# Designing a nanobody against a bacterial GFA family protein

The surface this nanobody covers on its target, a bacterial GFA family protein, combines strands bearing tyrosines with loops carrying tryptophans, serines and basic residues.

Target sequence: MTRAAQAVPSATCHCGSVRIRVRRAPRTVTRCNCSICRRYGALWAYYGASAVQIEAPKGGLSTYSWRRKVRAFFRCKRCGCITHYKYRKKWGSGSIAINATNFAPEVLEGVRVRELDGASTWTWKYST

Starting nanobody: QLQLVESGGGLVQAGGSMRLSCAASGTIYPYAMGWHRQAPGKQRELVAKIVIDKPYYDDSVKGRFTISRDNTKNTVYLQMNSLKVEDTAVYYCAAVILDLGPTQYWGQGTQVTVSS

Here is the predicted structure of the unmutated complex.
């Protein structure tokens, strides 16, 4: 994946109100089995803040923070799609986890899925 | 970016006690910290971990070992009581940082030797 060979990938929620632009397509995504992640069915692609732009209408995103407020999960207020999460500052320095299921399926072809046991051990079931 | 420094290992008689410490140096607060051990010829195994402030223990150490965390010093402790010869191992501190996705870091290890 190079600058010259790759169009800038983007993803949208189902209704199109929230657009996600990333500097490069994901090569690996994480499936976490913790309580919230399994319910969302999310595939997390992690980026530094400067590698992602999230565009939404004013007030077009809503948030959910689970106990201990480690992560803030964002969704499109209109269609409900889970778009991304951010760590609260104590736990991270600006990284954004994109829910890669919002990309067209072709973007995910060949992408490695890492299985994270976030429900208990915080270890990977498959090591790369 | 994250460095883990273990201390407190050494030689102790069976039935004795020992306390291990692991300090994390870095700007990001670890989500989880814990201890693994590796005996000669064996695979590394989880001993205990603390996720935020909730501890978890391997069955082989329950009731004998206590993990605790001092968030003001970014340090995790393992209090080991009623030590047995089979607890002899290199003990490795481990931490999970969530920045750019969950990432696990390891210390260099500290030897614990329990003599009969």

None of these binders has been made or tested; their structures and binding effects are computed. Numbering is sequential along each chain and follows no antibody scheme. Replacements are always in the nanobody, and their partners are marked as target residues. Each variant is built on, and compared with, the incumbent, the best design so far.

## The aromatic patches

Q: Y31 rests against target V70, W91 and W122, while G101 grazes target Y46 and Y87. What do Y31F and G101P do?

A: They are predicted to stabilize the complex, and both enter the incumbent. F31 keeps the same partners without the hydroxyl, and P101 settles against target Y46. Proline may help by stiffening CDR3, although nanobody L98 and D99 lose some hydrogen bonding.

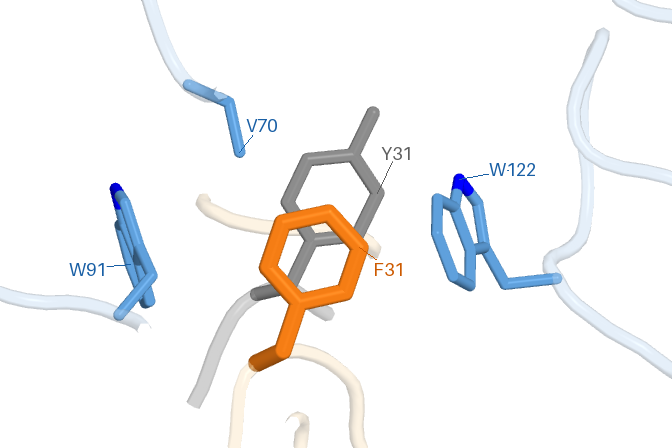
Y31F is shown with target V70, W91 and W122, with the old side chain gray, the new one orange and target residues blue. Dashes in these pictures mark polar contacts in a single prediction; the discussion ignores those that don't recur across predictions.

Q: In CDR3, P102 contacts target Y46 and W124, and Q104 also meets that tryptophan. How do P102L and Q104V fare?

A: Strong destabilization is predicted, so the incumbent stays. The variant cannot be placed reliably on the target, leaving no contacts to explain the result.

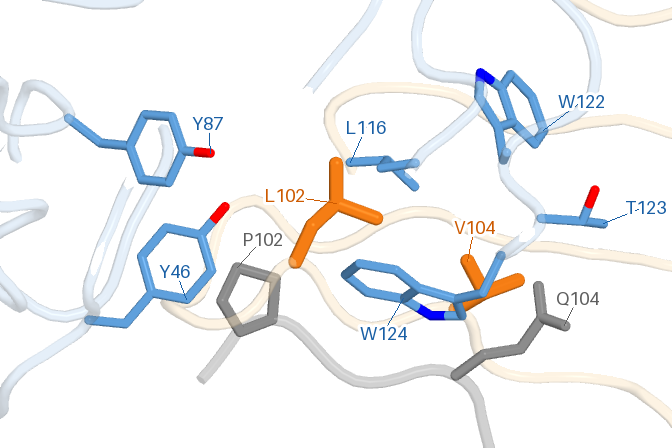
P102L and Q104V appear with target Y46, L116, W122 and W124.

## Around target K90 to S95

Q: Y29 touches target K90 and W91, A32 has no steady partner, I52 meets target W91, and L100 lies against target Y46, Y47 and G48. What follows from Y29L, A32E, I52V and L100G?

A: The complex is predicted to be greatly stabilized, and all four replacements carry forward. In a shifted pose, L29 keeps its neighbors and adds a backbone hydrogen bond to target K90. E32 hydrogen-bonds to target W122, V52 contacts target R68 and W91, and the G100 backbone bonds to target Y87 and S95. Glycine may let CDR3 approach more closely, but no single replacement can take the credit.

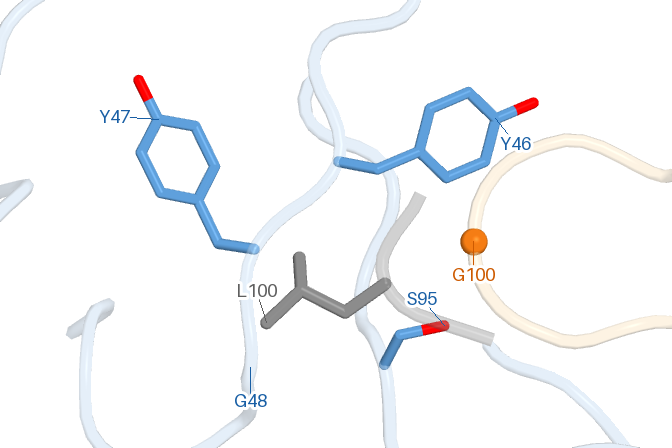
L100G is drawn beside target Y46, Y47, G48 and S95.

Q: E32 and Q104 contact target W122, G100 bonds to target Y87 and S95, and P101 rests on target Y46 and W124. What about E32S, G100L, P101G and Q104N?

A: This set is predicted to destabilize the complex sharply and is dropped. S32 has no steady partner, while G101 and N104 only brush the surface. L100 lies against target Y46, Y47 and S95 without glycine's hydrogen bonds, suggesting that added bulk cannot repay the lost interactions.

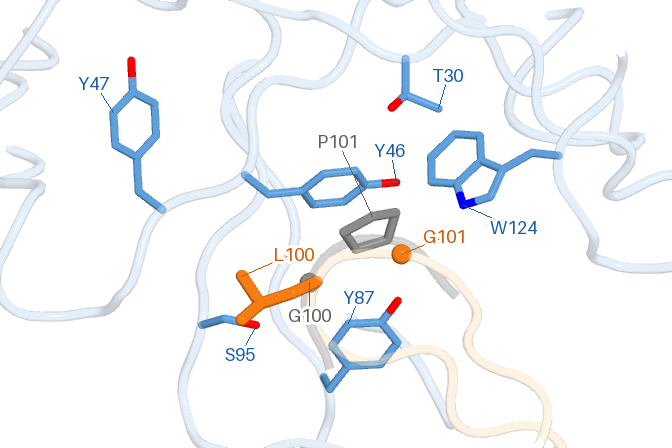
G100L and P101G appear with target Y46, Y47, Y87, S95 and W124.

Q: I28 in CDR1 covers target G92 and S93, and G100 bonds to target Y87 and S95. What is expected of I28L with G100Y?

A: A large predicted loss of stability leaves the incumbent in place. No dependable pose emerges; tyrosine may crowd the close approach at position 100.

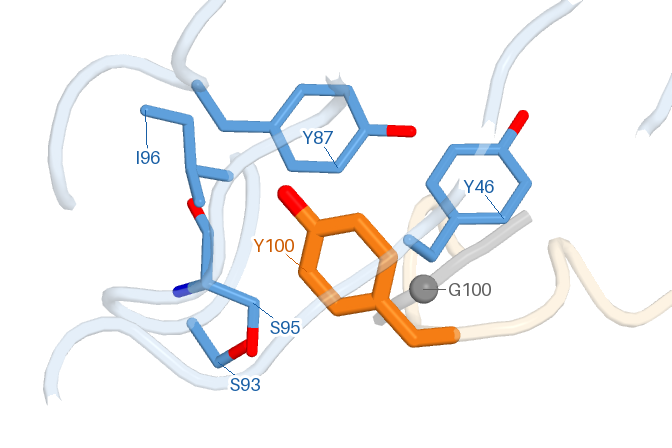
G100Y is shown with target Y46, Y87, S93 and S95.

Q: F31 touches target V70 and W122, E32 bonds to target W122, D99 bonds to target S93, and P101 meets target Y46 and W124. How do F31Y, E32Q, D99E and P101G compare?

A: They are predicted to destabilize the complex and are not kept. Y31 retains its partners, and E99 hydrogen-bonds along target S93, G94 and S95, but Q32 and G101 make only glancing contact. Those losses plausibly outweigh the richer bonding at position 99.

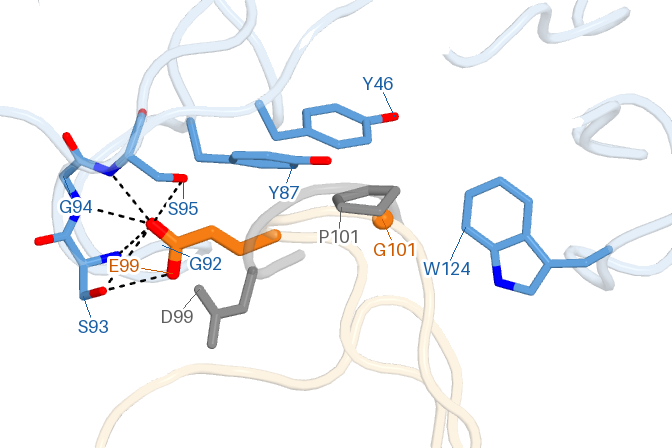
D99E and P101G are drawn with target Y46, Y87, G92 to S95, and W124.

Q: L98 nestles against target V70, Y87 and W91, and both its backbone and D99 bond to target S93. What happens with L98I and D99Y?

A: The modelled complex is strongly destabilized, and the incumbent stands. The pose is uncertain, though branching near the backbone and a bulky ring could each disturb this turn.

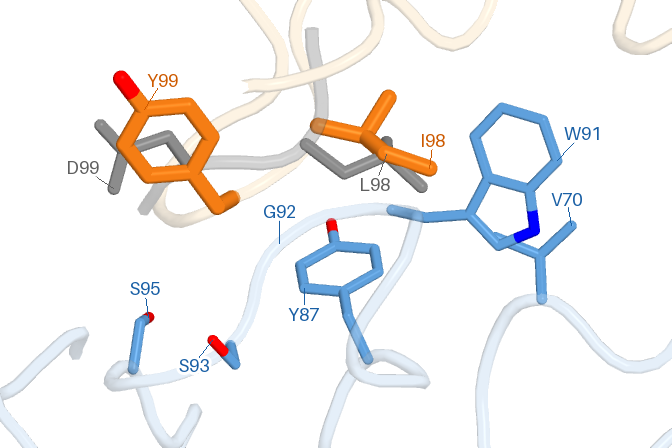
L98I and D99Y appear with target V70, Y87, W91 and S93.

## The flanks at target L116 and R68

Q: I28 contacts target G92 and S93, P101 target Y46 and W124, P102 target L116 and W122, and Q104 target W122. What do I28Y, P101L, P102F and Q104V bring?

A: They bring a steep predicted fall in stability and are discarded. No trustworthy pose results; removing both prolines may loosen CDR3.

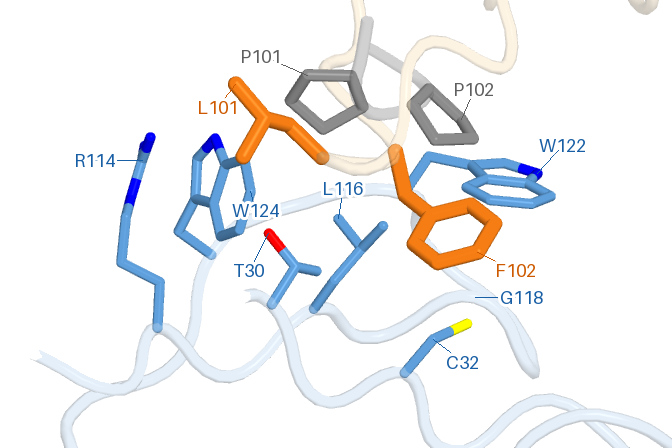
P102F and P101L are overlaid on the incumbent's pose near target L116, W122 and W124.

Q: K54 in CDR2 sits against target R68, another positive charge, and V96 touches target W122. How do K54E and V96M fare?

A: The pair is predicted to destabilize the complex greatly and is rejected. E54 forms a salt bridge with target R68, and M96 still meets target W122. However, E32 loses its bond to that tryptophan and L98 leaves target V70, which may cost more than the charge pairing gains.

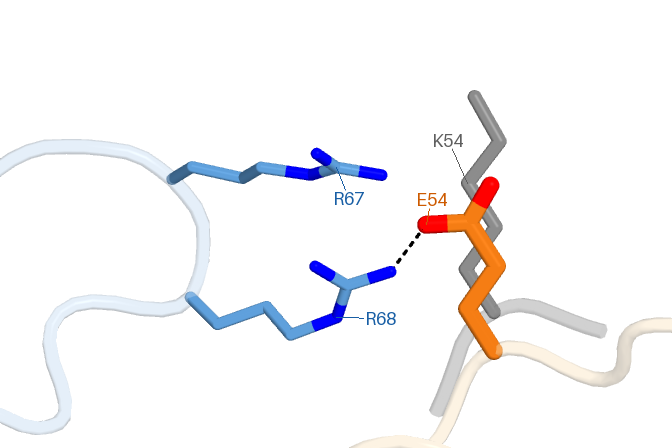
K54E is shown beside target R67 and R68.

## Across target V70, Y87 and W91

Q: V52 contacts target R68 and W91, while G100 bonds to target Y87 and S95. What follows from V52I and G100P?

A: Predicted stability drops sharply, so neither is kept. I52 adds target V70, and P100 rests against target Y46, Y85, Y87 and S95 without glycine's hydrogen bonds. Proline's restricted backbone and missing amide hydrogen probably suit this spot poorly.

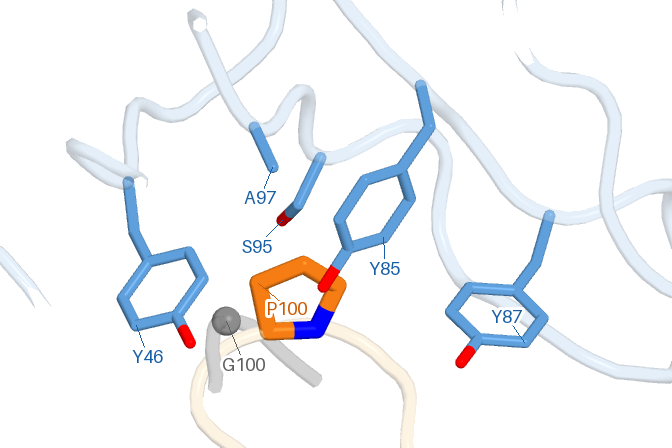
G100P appears with target Y46, Y85, Y87 and S95.

Q: L29 meets target K90 and W91, F31 meets target V70 and W122, V51 grazes target R68, and D99 bonds to target S93. What about L29F, F31R, V51T and D99P?

A: Severe destabilization is predicted, and the incumbent remains. With no reliable pose, the cause is unclear; a charge on a nonpolar patch and a constrained turn are both candidates.

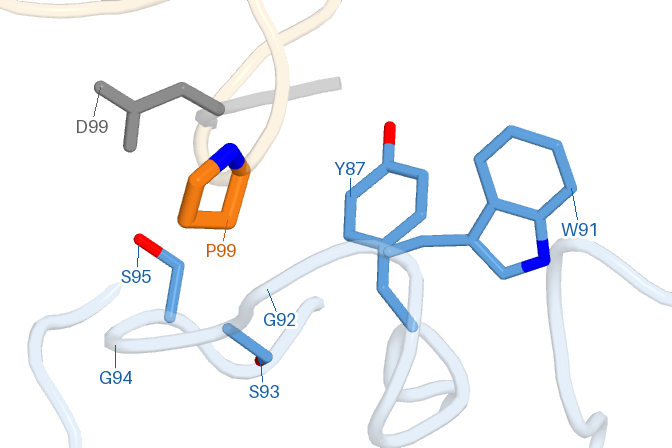
D99P is drawn with target Y87 and W91 to S95.

Q: E32 bonds to target W122, V51 grazes target R68, V52 touches target R68 and W91, and G100 bonds to target Y87 and S95. What do E32L, V51I, V52I and G100P do?

A: They are predicted to destabilize the complex and are set aside. L32 lies against target W122, I52 adds target V70, and I51 and P100 only skim the surface. Lost hydrogen bonds at positions 32 and 100 are a likely cost.

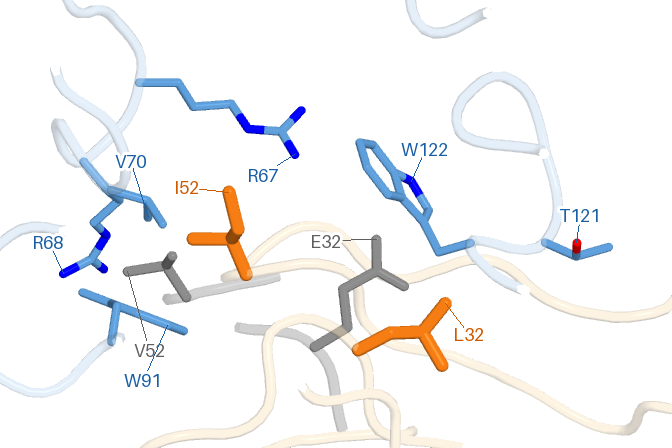
V52I and E32L appear with target R68, V70, W91 and W122.

## From target S93 to W122

Q: I28 covers target G92 and S93, while hydrogen bonds link Y56 to target R68, D99 to target S93, and G100 to target Y87 and S95. How do I28L, Y56R, D99S and G100D compare?

A: The complex is expected to be far less stable, so the incumbent holds. Placement is uncertain, but R56 could repel target R68, and D100 may lack room.

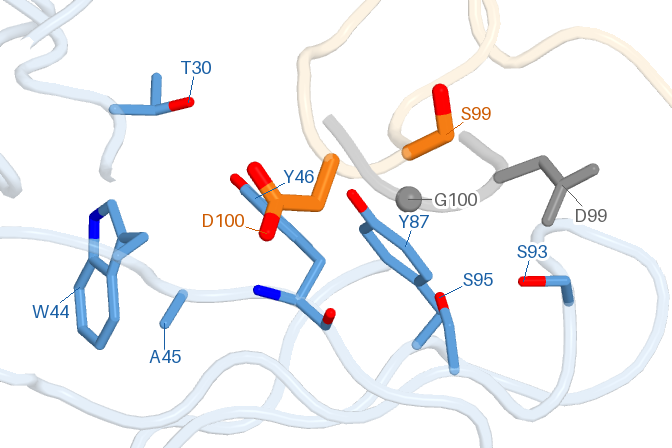
G100D and D99S are overlaid on the incumbent's pose with target Y46, Y87, S93 and S95.

Q: D99 bonds to target S93, and G100 to target Y87 and S95. What happens with D99G and G100R?

A: This pair is predicted to be strongly destabilizing and is dropped. No clear pose emerges; arginine may be too large where glycine fits.

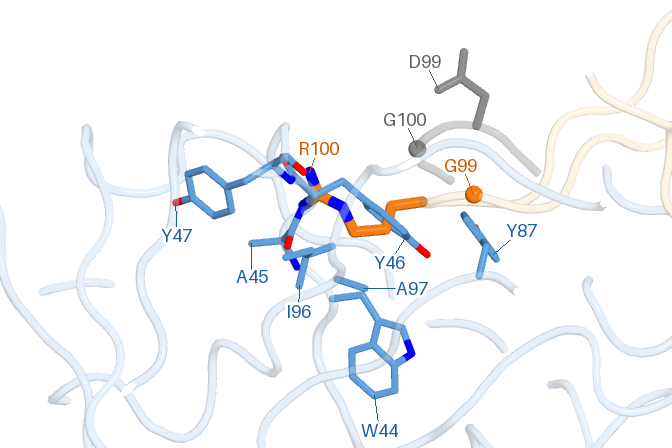
G100R and D99G are overlaid on the incumbent's pose near target W44, Y46, Y47 and Y87.

Q: V96 and Q104 both lean on target W122. What is expected of V96I and Q104Y?

A: The prediction is a large destabilization, leaving the incumbent unchanged. I96 only grazes target T121 and W122, Y104 meets target T123 instead, and E32 loses its hydrogen bond. Poorer enclosure of target W122 is a plausible cause.

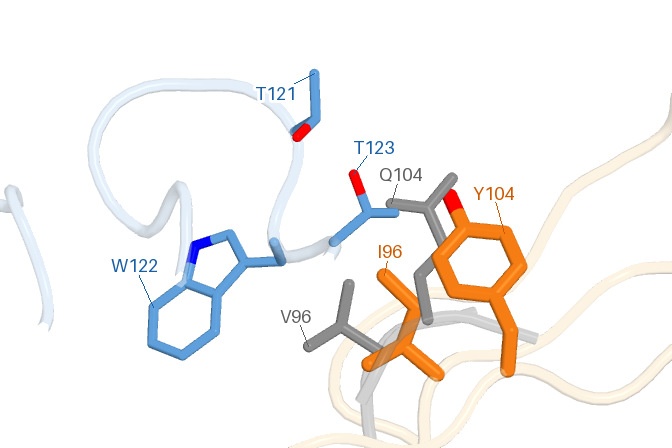
Q104Y and V96I are shown with target T121, W122 and T123.

Q: D99 bonds to target S93, and P102 rests on target L116 and W122. How do D99Q and P102V fare?

A: They are predicted to destabilize the complex markedly and are not adopted. Without a dependable pose, contacts cannot explain why.

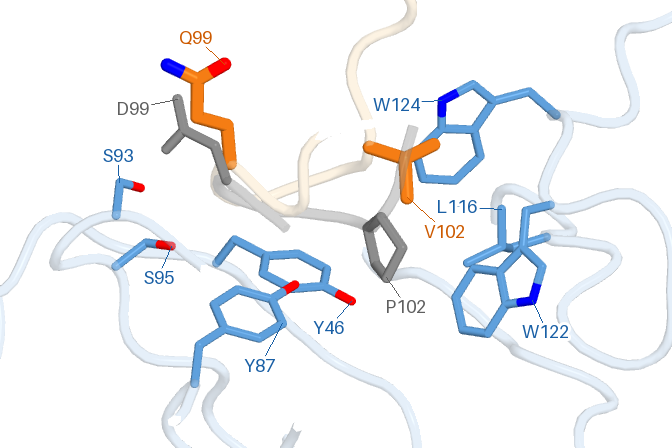
P102V and D99Q appear with target S93, S95, L116 and W122.

## What this surface wants

The best design carries Y29L, Y31F, A32E, I52V, L100G and G101P. It is predicted to form a much more stable complex than the starting nanobody, with moderate confidence in its interface.

Best design: QLQLVESGGGLVQAGGSMRLSCAASGTILPFEMGWHRQAPGKQRELVAKIVVDKPYYDDSVKGRFTISRDNTKNTVYLQMNSLKVEDTAVYYCAAVILDGPPTQYWGQGTQVTVSS

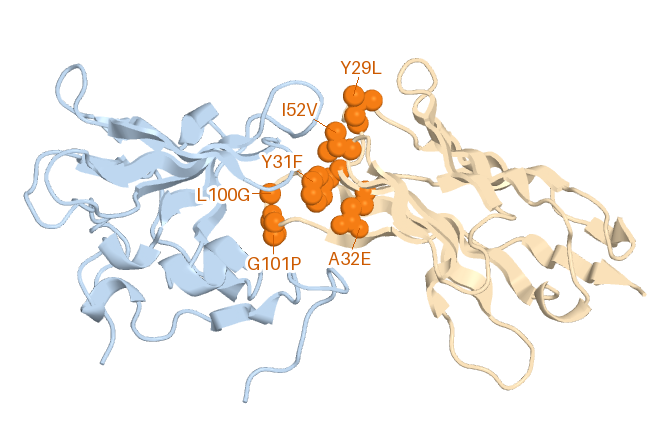
The whole complex shows the target in pale blue, the nanobody in pale orange and the side chains that differ from the start as orange spheres.

Every variant changes several residues, so preferences at single positions are inferences. The predictions favor nonpolar side chains at nanobody positions 29, 31, 52 and 98 over the patch formed by target V70, W91 and W122. They also favor surrounding target W122 with a hydrogen-bond acceptor, E32, alongside V96, P102 and Q104. In CDR3, they favor D99 beside target S93, glycine at 100 with its backbone against target Y87 and S95, and prolines at 101 and 102.

The predictions weigh against adding a side chain at position 100, removing those prolines, or giving up the E32 hydrogen bond, even when a salt bridge or extra hydrogen bonds appear elsewhere.